Interviewer: Which surface of the target does this binder cover?

Designer: A mostly helical patch, with adjoining loops and strand, on a cyanobacterial VapC family toxin from a type II toxin-antitoxin system. Leucines and alanines lie there among charged side chains. Every structure and shift in binding we discuss comes from a computed view of the interface, not from measurement.

Interviewer: The target sequence is MIGKDRQALVRVETLYLETSILGYLTARSTPNPIVTANIEVTKEWWRSRRSAFEIYVSRAVLNEVSRGDAEMAALRLDFIRGFRLLGIDRSVEELAARFLLETNLPPKAEIDALHIATATVHRMNYLLTWNCKHIANATIGRKLRQISLDLGYELPIICTPYELLAE

The starting 67-residue minibinder is QYEEETMDEELAQEILQVAKRVKRKARRSKGGKRKRLLAQLARLLARARRMFAQNPAAFDRLLRELQ

Here is the predicted structure of the unmutated complex.
């Protein structure tokens, strides 16, 4: 009856897992203390928080994790075992092109734009990434949100593992 | 989501290409590394086969190409 006991439908929040996360999950130790901290935070999120989300990847993530050293590629593929794959259709491609055209993302960020567009068209709640240059960037994010709204989408919450360690 | 069957075939093909590279690396490896790589290979192949459960003939064709 009162506002403090609002029983909404229980919803599992959806999360798009961007490729850089898998790189950190499989990373070897490094003397760089900033990278070390990021690796440990990523592993902690994976261990303690991942079950709070319904996790998705896309073919773009699959293609990226399959490259490079064969042993490391196989390990990254193991981490995404059982995750559902989001399709990359015309709507995704059109939104990605719009992001590239209107946000000053460099041409080399084509795959980064594809990640954002995939998560947006499929209406993910979160996009989890370490790519703070082209994805988790506040200035770019503001423009991405406006473009998404103009086309009838809601941009996912773009964040790093630091932001999802606590409930 | 509507495209999950097409995604399964494309995913399996990527997995089989990784499996081919793992197999090659295992041939060049010894001891514990070889055992680990062979275990990875087995998991990759089992995963690809499950993704083709509705179309085993397609998997058999891809597996032959893996050679």
């Amino acid at each position: 009856m009162i506002g403090k006991d609002r029983q909404a439908l229980v919803r599992v929040e959806t999360l798009y897992l961007e490729t850089s996360i898998l790189g950190y999950l499989t990373a070897r130790s490094t003397p760089n203390p900033i990278v070390t901290a990021n690796i440990e935070v990523t592993k902690e999120w994976w261990r303690s928080r991942r079950s709070a989300f319904e996790i998705y990847v896309s073919r773009a993530v699959l293609n990226e994790v399959s490259r490079g050293d064969a042993e490391m590629a196989a390990l990254r593929l193991d981490f995404i075992r059982g995750f559902r794959l989001l399709g990359i259709d015309r709507s995704v491609e059109e939104l990605a092109a719009r992001f590239l055209l209107e946000t000053n993302l460099p041409p080399k960020a084509e795959i980064d734009a594809l990640h954002i567009a995939t998560a947006t068209v499929h209406r993910m709640n979160y996009l989890l990434t370490w790519n703070c240059k082209h994805i988790a960037n506040a200035t770019i994010g503001r423009k991405l949100r406006q473009i998404s709204l103009d086309l009838g989408y809601e941009l996912p919450i773009i964040c790093t593992p630091y932001e999802l360690l606590a409930e | 989501q509507y495209e999950e069957e097409t995604m399964d075939e494309e995913l399996a093909q990527e997995i089989l290409q990784v499996a081919k590279r793992v197999k090659r690396k295992a041939r060049r490896s010894k001891g514990g590394k070889r055992k680990r790589l062979l275990a990875q290979l087995a998991r990759l192949l089992a995963r690809a086969r499950r993704m083709f459960a509705q179309n085993p003939a397609a998997f058999d064709r891809l597996l032959r190409e893996l050679q």

How do they meet?

Designer: The binder's first helix runs over the target's L85, L62, S66, A70, A74 and L77. Its second helix faces the target's E71, D78 and R81. The starting design is our reference until a mutant betters it.

Interviewer: Should I expect Y2D in the binder to boost binding?

Designer: No, expect about the same. Position 2 lies in a loop at the start of the chain, where neither tyrosine nor aspartate keeps hold of the target. The reference stays.

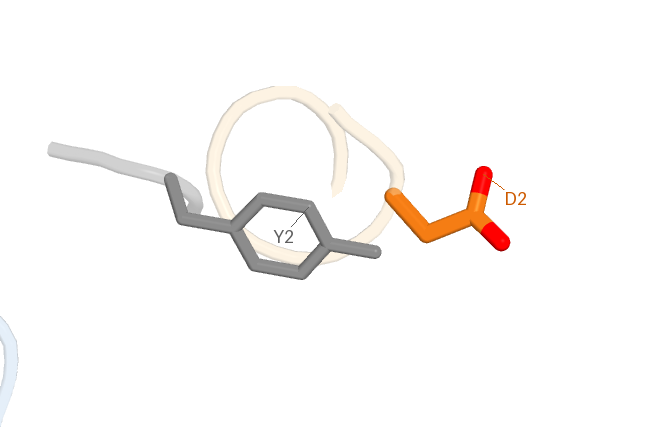
Y2D, with no target residue near enough to draw; in the close-ups, old side chains are gray, new ones orange and target residues blue. Only one of the repeated predictions is pictured each time, with dashes for its possible hydrogen bonds; only those that persist from model to model count as bonds in the text.

Interviewer: How does L44T compare with the reference in affinity?

Designer: It is predicted to fall short, so L44 stays. This second-helix leucine only grazes the target's A74 and L77, yet with threonine the binder cannot be placed reliably. So light a contact hardly explains that. Threonine is smaller, more polar and less suited to helices, so it may weaken the binder's own structure.

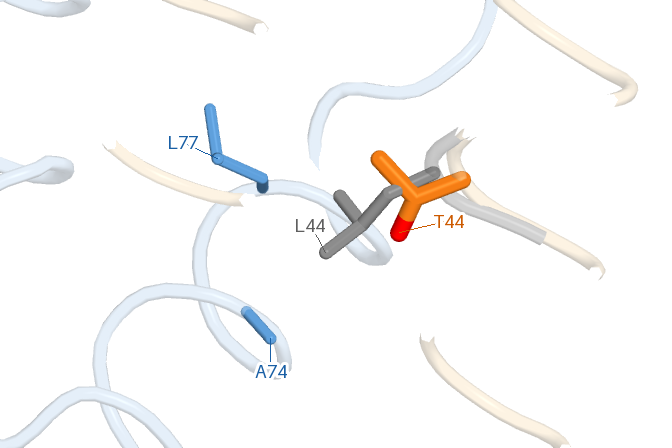
L44T laid onto the earlier pose, beside the target's A74 and L77.

Interviewer: Is E14V/K20R an improvement or a regression?

Designer: A predicted improvement, and the new reference. Both changes are in the first helix. Valine rests against the target's L62, as glutamate did, while position 20 has no lasting contact either way. The binder's Q40 also settles against the target's E71. A nonpolar side chain plausibly suits a leucine neighbor better than a charged one, but neither change appears alone, so the credit is shared.

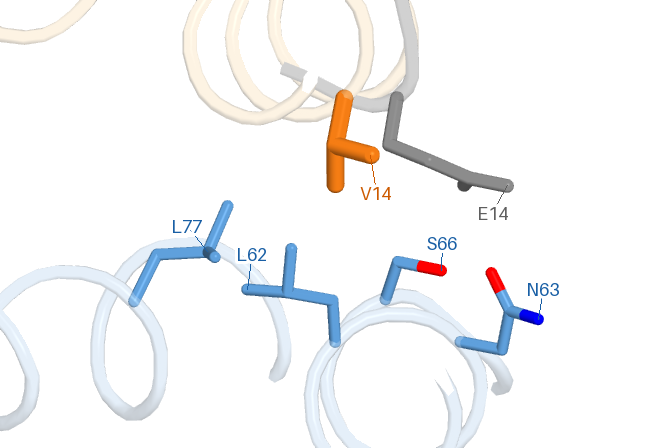
E14V with the target's L62, N63, S66 and L77.

Interviewer: Should I expect V22A/Q40N to strengthen binding?

Designer: No, expect a decline, and we keep neither. In the first helix, V22 lies against the target's A70, which alanine scarcely reaches. In the second, Q40 hydrogen-bonds to the backbone of the target's E71 and touches E71 and A74, whereas asparagine only brushes E71. The binder shifts, trading several first-helix contacts for others. Either shortened side chain could be responsible.

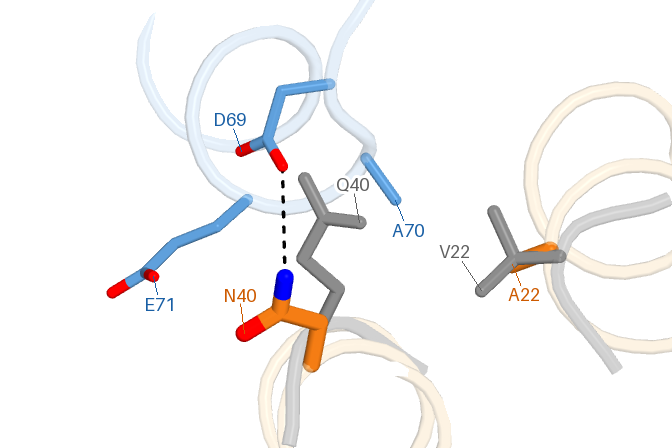
V22A/Q40N with the target's D69, A70 and E71, the old binder laid onto the new pose.

Interviewer: How does Q40N alone compare with the reference?

Designer: It falls short in the prediction, so Q40 stays. Asparagine offers the same amide on a side chain one carbon shorter. The backbone hydrogen bond disappears, and only faint contact with the target's E71 and A74 remains. I infer that reach matters here. This change suffices for a decline, leaving V22A's own effect unknown.

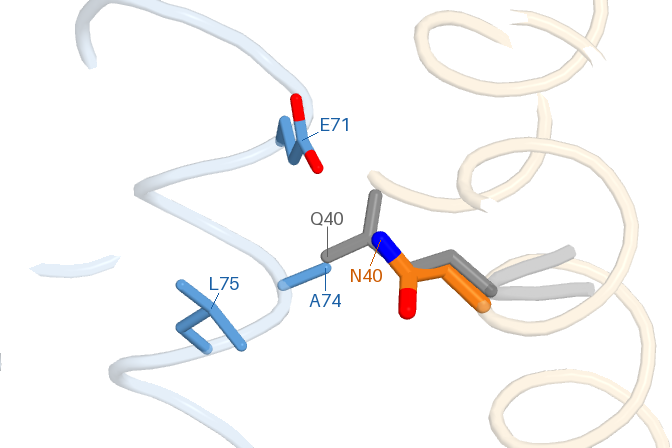
Q40N with the target's E71, A74 and L75.

Interviewer: For binding, is V18I a step forward or back?

Designer: A step back, as modelled, and V18 stays. This first-helix valine nestles among the target's S66, A73, A74 and L77. With isoleucine the binder adopts a different pose, with residue 18 against the target's A97. The extra carbon may be awkward in a snug spot, though the relocated pose cannot demonstrate a clash.

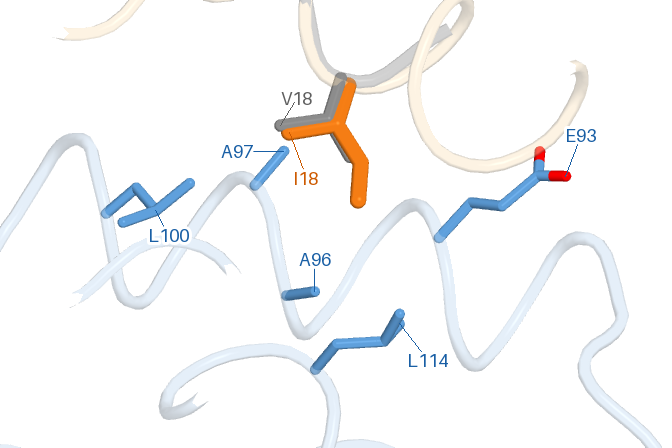
V18I near the target's E93, A96, A97, L100 and L114, the old binder laid onto the new pose.

Interviewer: Should I expect a boost from R36Y?

Designer: No, predicted binding holds level, and the reference stands. R36, in the second helix, forms a salt bridge with the target's E71. Tyrosine leans against that glutamate instead, and the binder's K33 takes over the bridge, which may compensate. The binder's R21 loses contact with the target's A70.

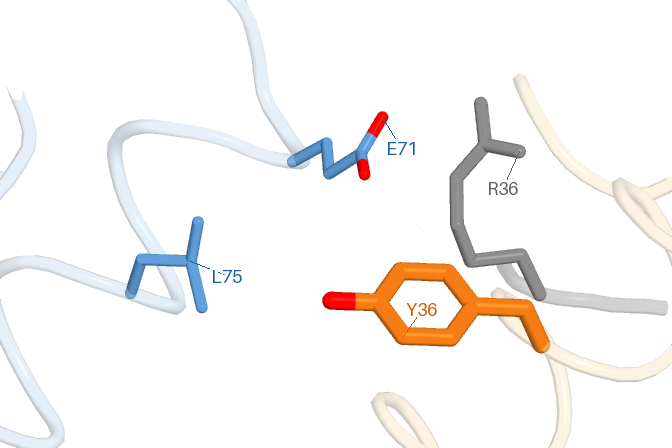
R36Y with the target's E71 and L75.

Interviewer: How does R36I measure up in affinity?

Designer: It is computed to match the reference closely and is not adopted. Isoleucine hardly meets the target's E71, but the binder's K33 again supplies the salt bridge. A large side chain seems unnecessary here.

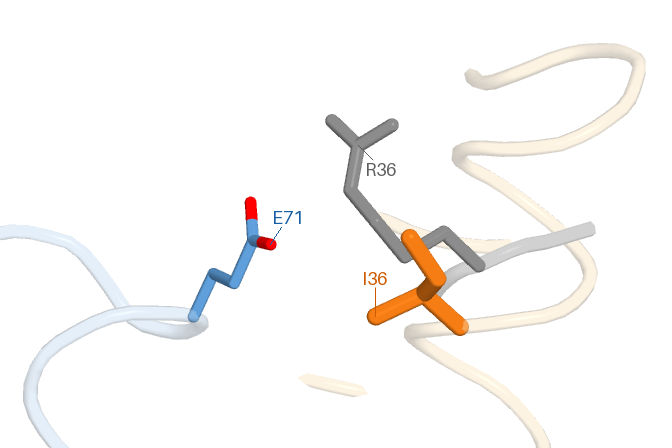
R36I with the target's E71.

Interviewer: And is R36T an improvement or a regression?

Designer: Neither; it is predicted to perform on par, so R36 remains. Threonine just skims the target's E71, the binder's K33 steps in, and its R21 leaves the target's A70. Aromatic, aliphatic and small polar replacements are all tolerated, perhaps because a nearby lysine can partner the glutamate.

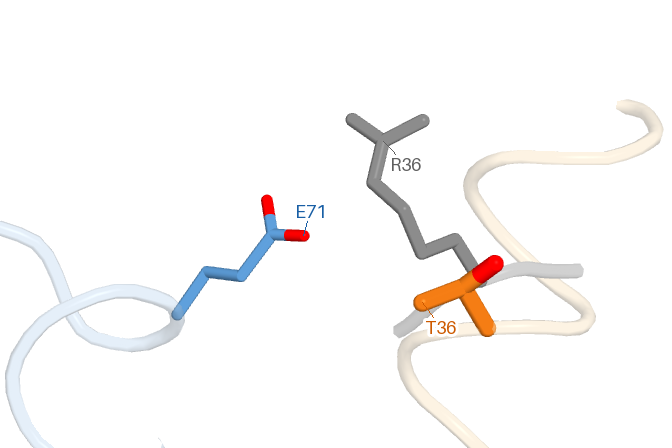
R36T with the target's E71.

Interviewer: Should I expect R47F to improve binding?

Designer: No, expect little difference, and the reference holds. R47, in the second helix, hydrogen-bonds to the backbone of the target's L77 and lies along R81. Phenylalanine cannot make that bond but touches both residues. The binder's L11, I15 and K25 gain contacts, while its Q40 stops resting against the target's E71. The gains and losses may simply cancel.

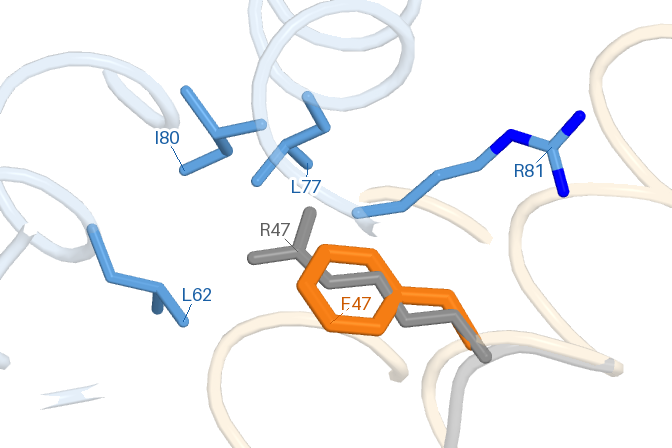
R47F with the target's L62, L77, I80 and R81, the old binder laid onto the new pose.

Interviewer: Where does V22Y stand against the reference?

Designer: About level in predicted affinity, so V22 stays. Tyrosine keeps valine's contact with the target's A70 and adds a hydrogen bond to its backbone. The binder shifts, however: its L11 moves from the target's L62 to L77 and R81, and its V18 lets go of A73 and A74. An added hydrogen bond need not pay when other contacts rearrange.

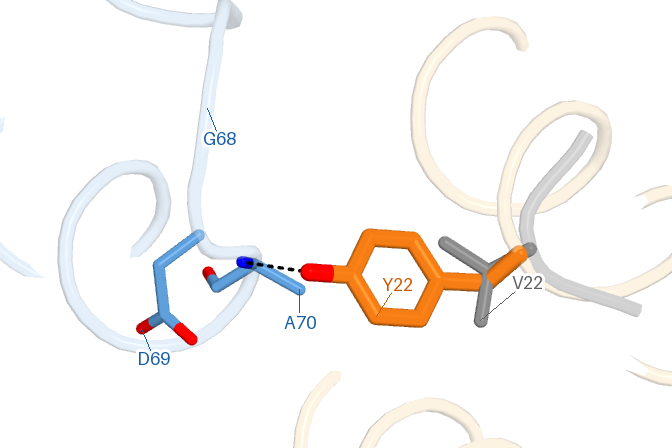
V22Y with the target's G68, D69 and A70, the old binder laid onto the new pose.

Interviewer: Is K25P a gain or a loss for binding?

Designer: A predicted gain, and it becomes the reference. The first-helix lysine forms a salt bridge with the target's D69, while proline has no persistent contact. The binder shifts, bringing its E10 against the target's L85 and its L11 against L77 and R81. Its L11 and V14 leave L62, and its V18 leaves A73. Proline disrupts helices and might reshape this one favorably, but V22Y shifts similarly without benefit, so the contacts do not explain the gain.

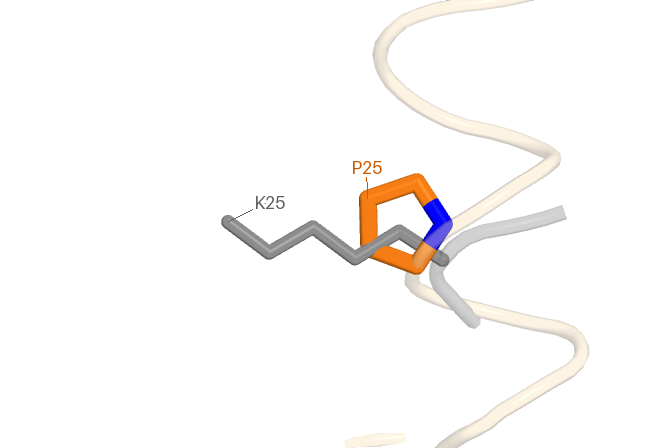
K25P, the old binder laid onto the new pose, with no target residue near enough to draw.

Interviewer: Should I expect V14M/R21V to boost binding?

Designer: No, expect a steep decline, and both are dropped. V14 now sits against the target's S66 and L77, and R21, further along the first helix, hydrogen-bonds to the backbone of S66 and G68. The mutant has no dependable placement. Valine's side chain cannot make those bonds, and the longer methionine may crowd its neighbors, but the two effects cannot be separated.

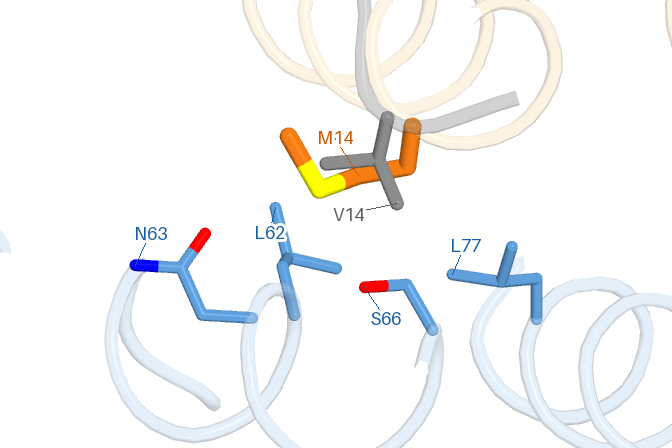
V14M with the target's L62, N63, S66 and L77.

Interviewer: How does I15F compare in affinity?

Designer: It is predicted to outperform the reference and takes its place. The first-helix isoleucine only just reaches the target's L77, whereas phenylalanine covers both A74 and L77. The binder's V14 regains the target's L62, its V18 regains A73, and its L44 meets A70. The ring probably fills nonpolar space that isoleucine leaves open.

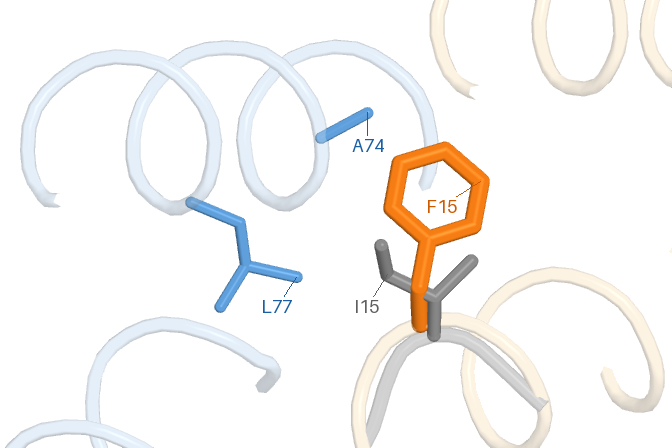
I15F with the target's A74 and L77.

Interviewer: Is M7D/Q13D an improvement or a regression?

Designer: A large predicted regression, so neither is kept. M7, early in the first helix, lies across the target's L62 and L85, while Q13 has no regular partner there. With both aspartates, no convincing pose emerges. A charge facing two leucines is the natural suspect, although aspartate at position 13 could also destabilize the helix.

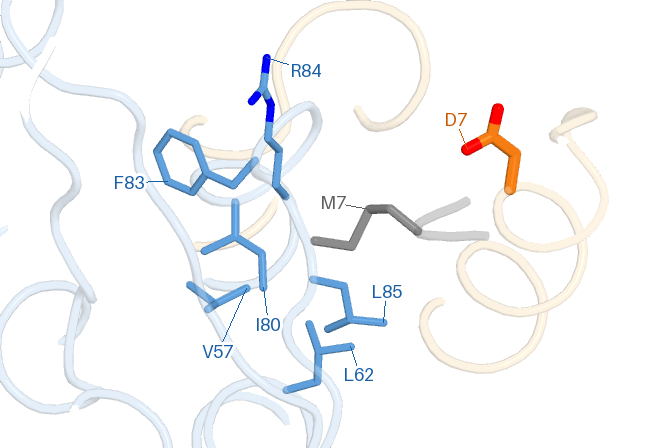
M7D laid onto the earlier pose, with the target's V57, L62, I80, F83, R84 and L85.

Interviewer: Should I expect L11R/V18I to tighten binding?

Designer: No, expect it to weaken, and the reference stays. L11, in the first helix, contacts the target's L77, I80 and R81. Arginine loses I80 and puts positive charge beside R81, and the binder's M51 also loses R81. Isoleucine this time keeps valine's contacts with the target's S66, A70 and A73. Repulsion is plausible, but V18I fares worse alone in an earlier reference, so I cannot blame arginine alone.

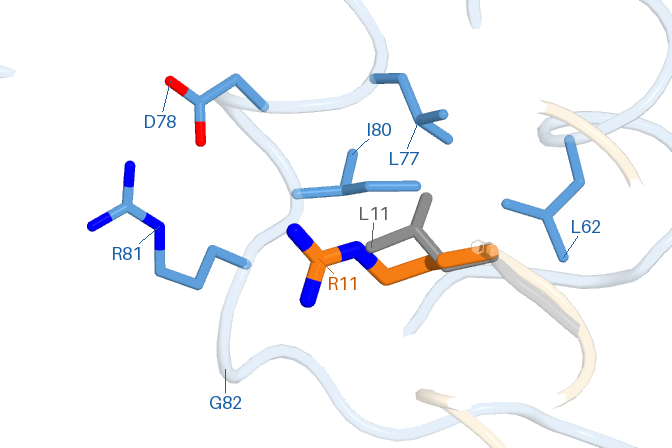
L11R with the target's L62, L77, D78, I80, R81 and G82.

Interviewer: Which design comes out best overall?

Designer: The one carrying E14V/I15F/K20R/K25P. Its predicted binding is far better than the starting design's, and its interface is modelled with confidence.

Its sequence is QYEEETMDEELAQVFLQVARRVKRPARRSKGGKRKRLLAQLARLLARARRMFAQNPAAFDRLLRELQ

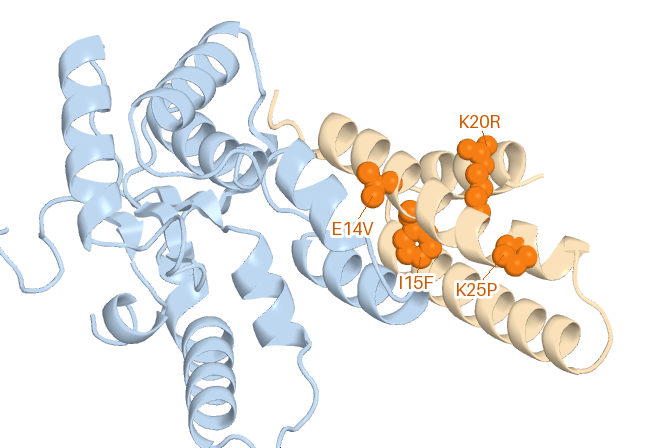
The final complex, with the target pale blue, the binder pale orange and the side chains that differ from the start as orange spheres.

Interviewer: So what does this target want from a binder?

Designer: The predictions favor a nonpolar face on the first helix. The binder's M7 covers the target's L62 and L85, L11 meets L77 and I80, and V14 spans L62 and L77. An aromatic F15 lies over A74 and L77, and a compact V18 fits among S66, A70 and A73.

Polar side chains border that face. The binder's E10 pairs with the target's R59, and its R21 bonds to the backbone of S66 and G68. From the second helix, R43 pairs with the target's E71 and R47 with D78, while Q40, L44 and M51 add close contact. Proline is favored over lysine at binder position 25, for uncertain reasons, and positions 2, 36 and 47 tolerate the replacements tried, at least in earlier references.

The predictions argue against shortening the binder's Q40, putting threonine at 44 or enlarging V18 to isoleucine. More tentatively, since the evidence comes from paired changes, they favor keeping charge out of positions 7 and 11, and retaining a small nonpolar residue at 14 alongside the long, hydrogen-bonding arginine at 21.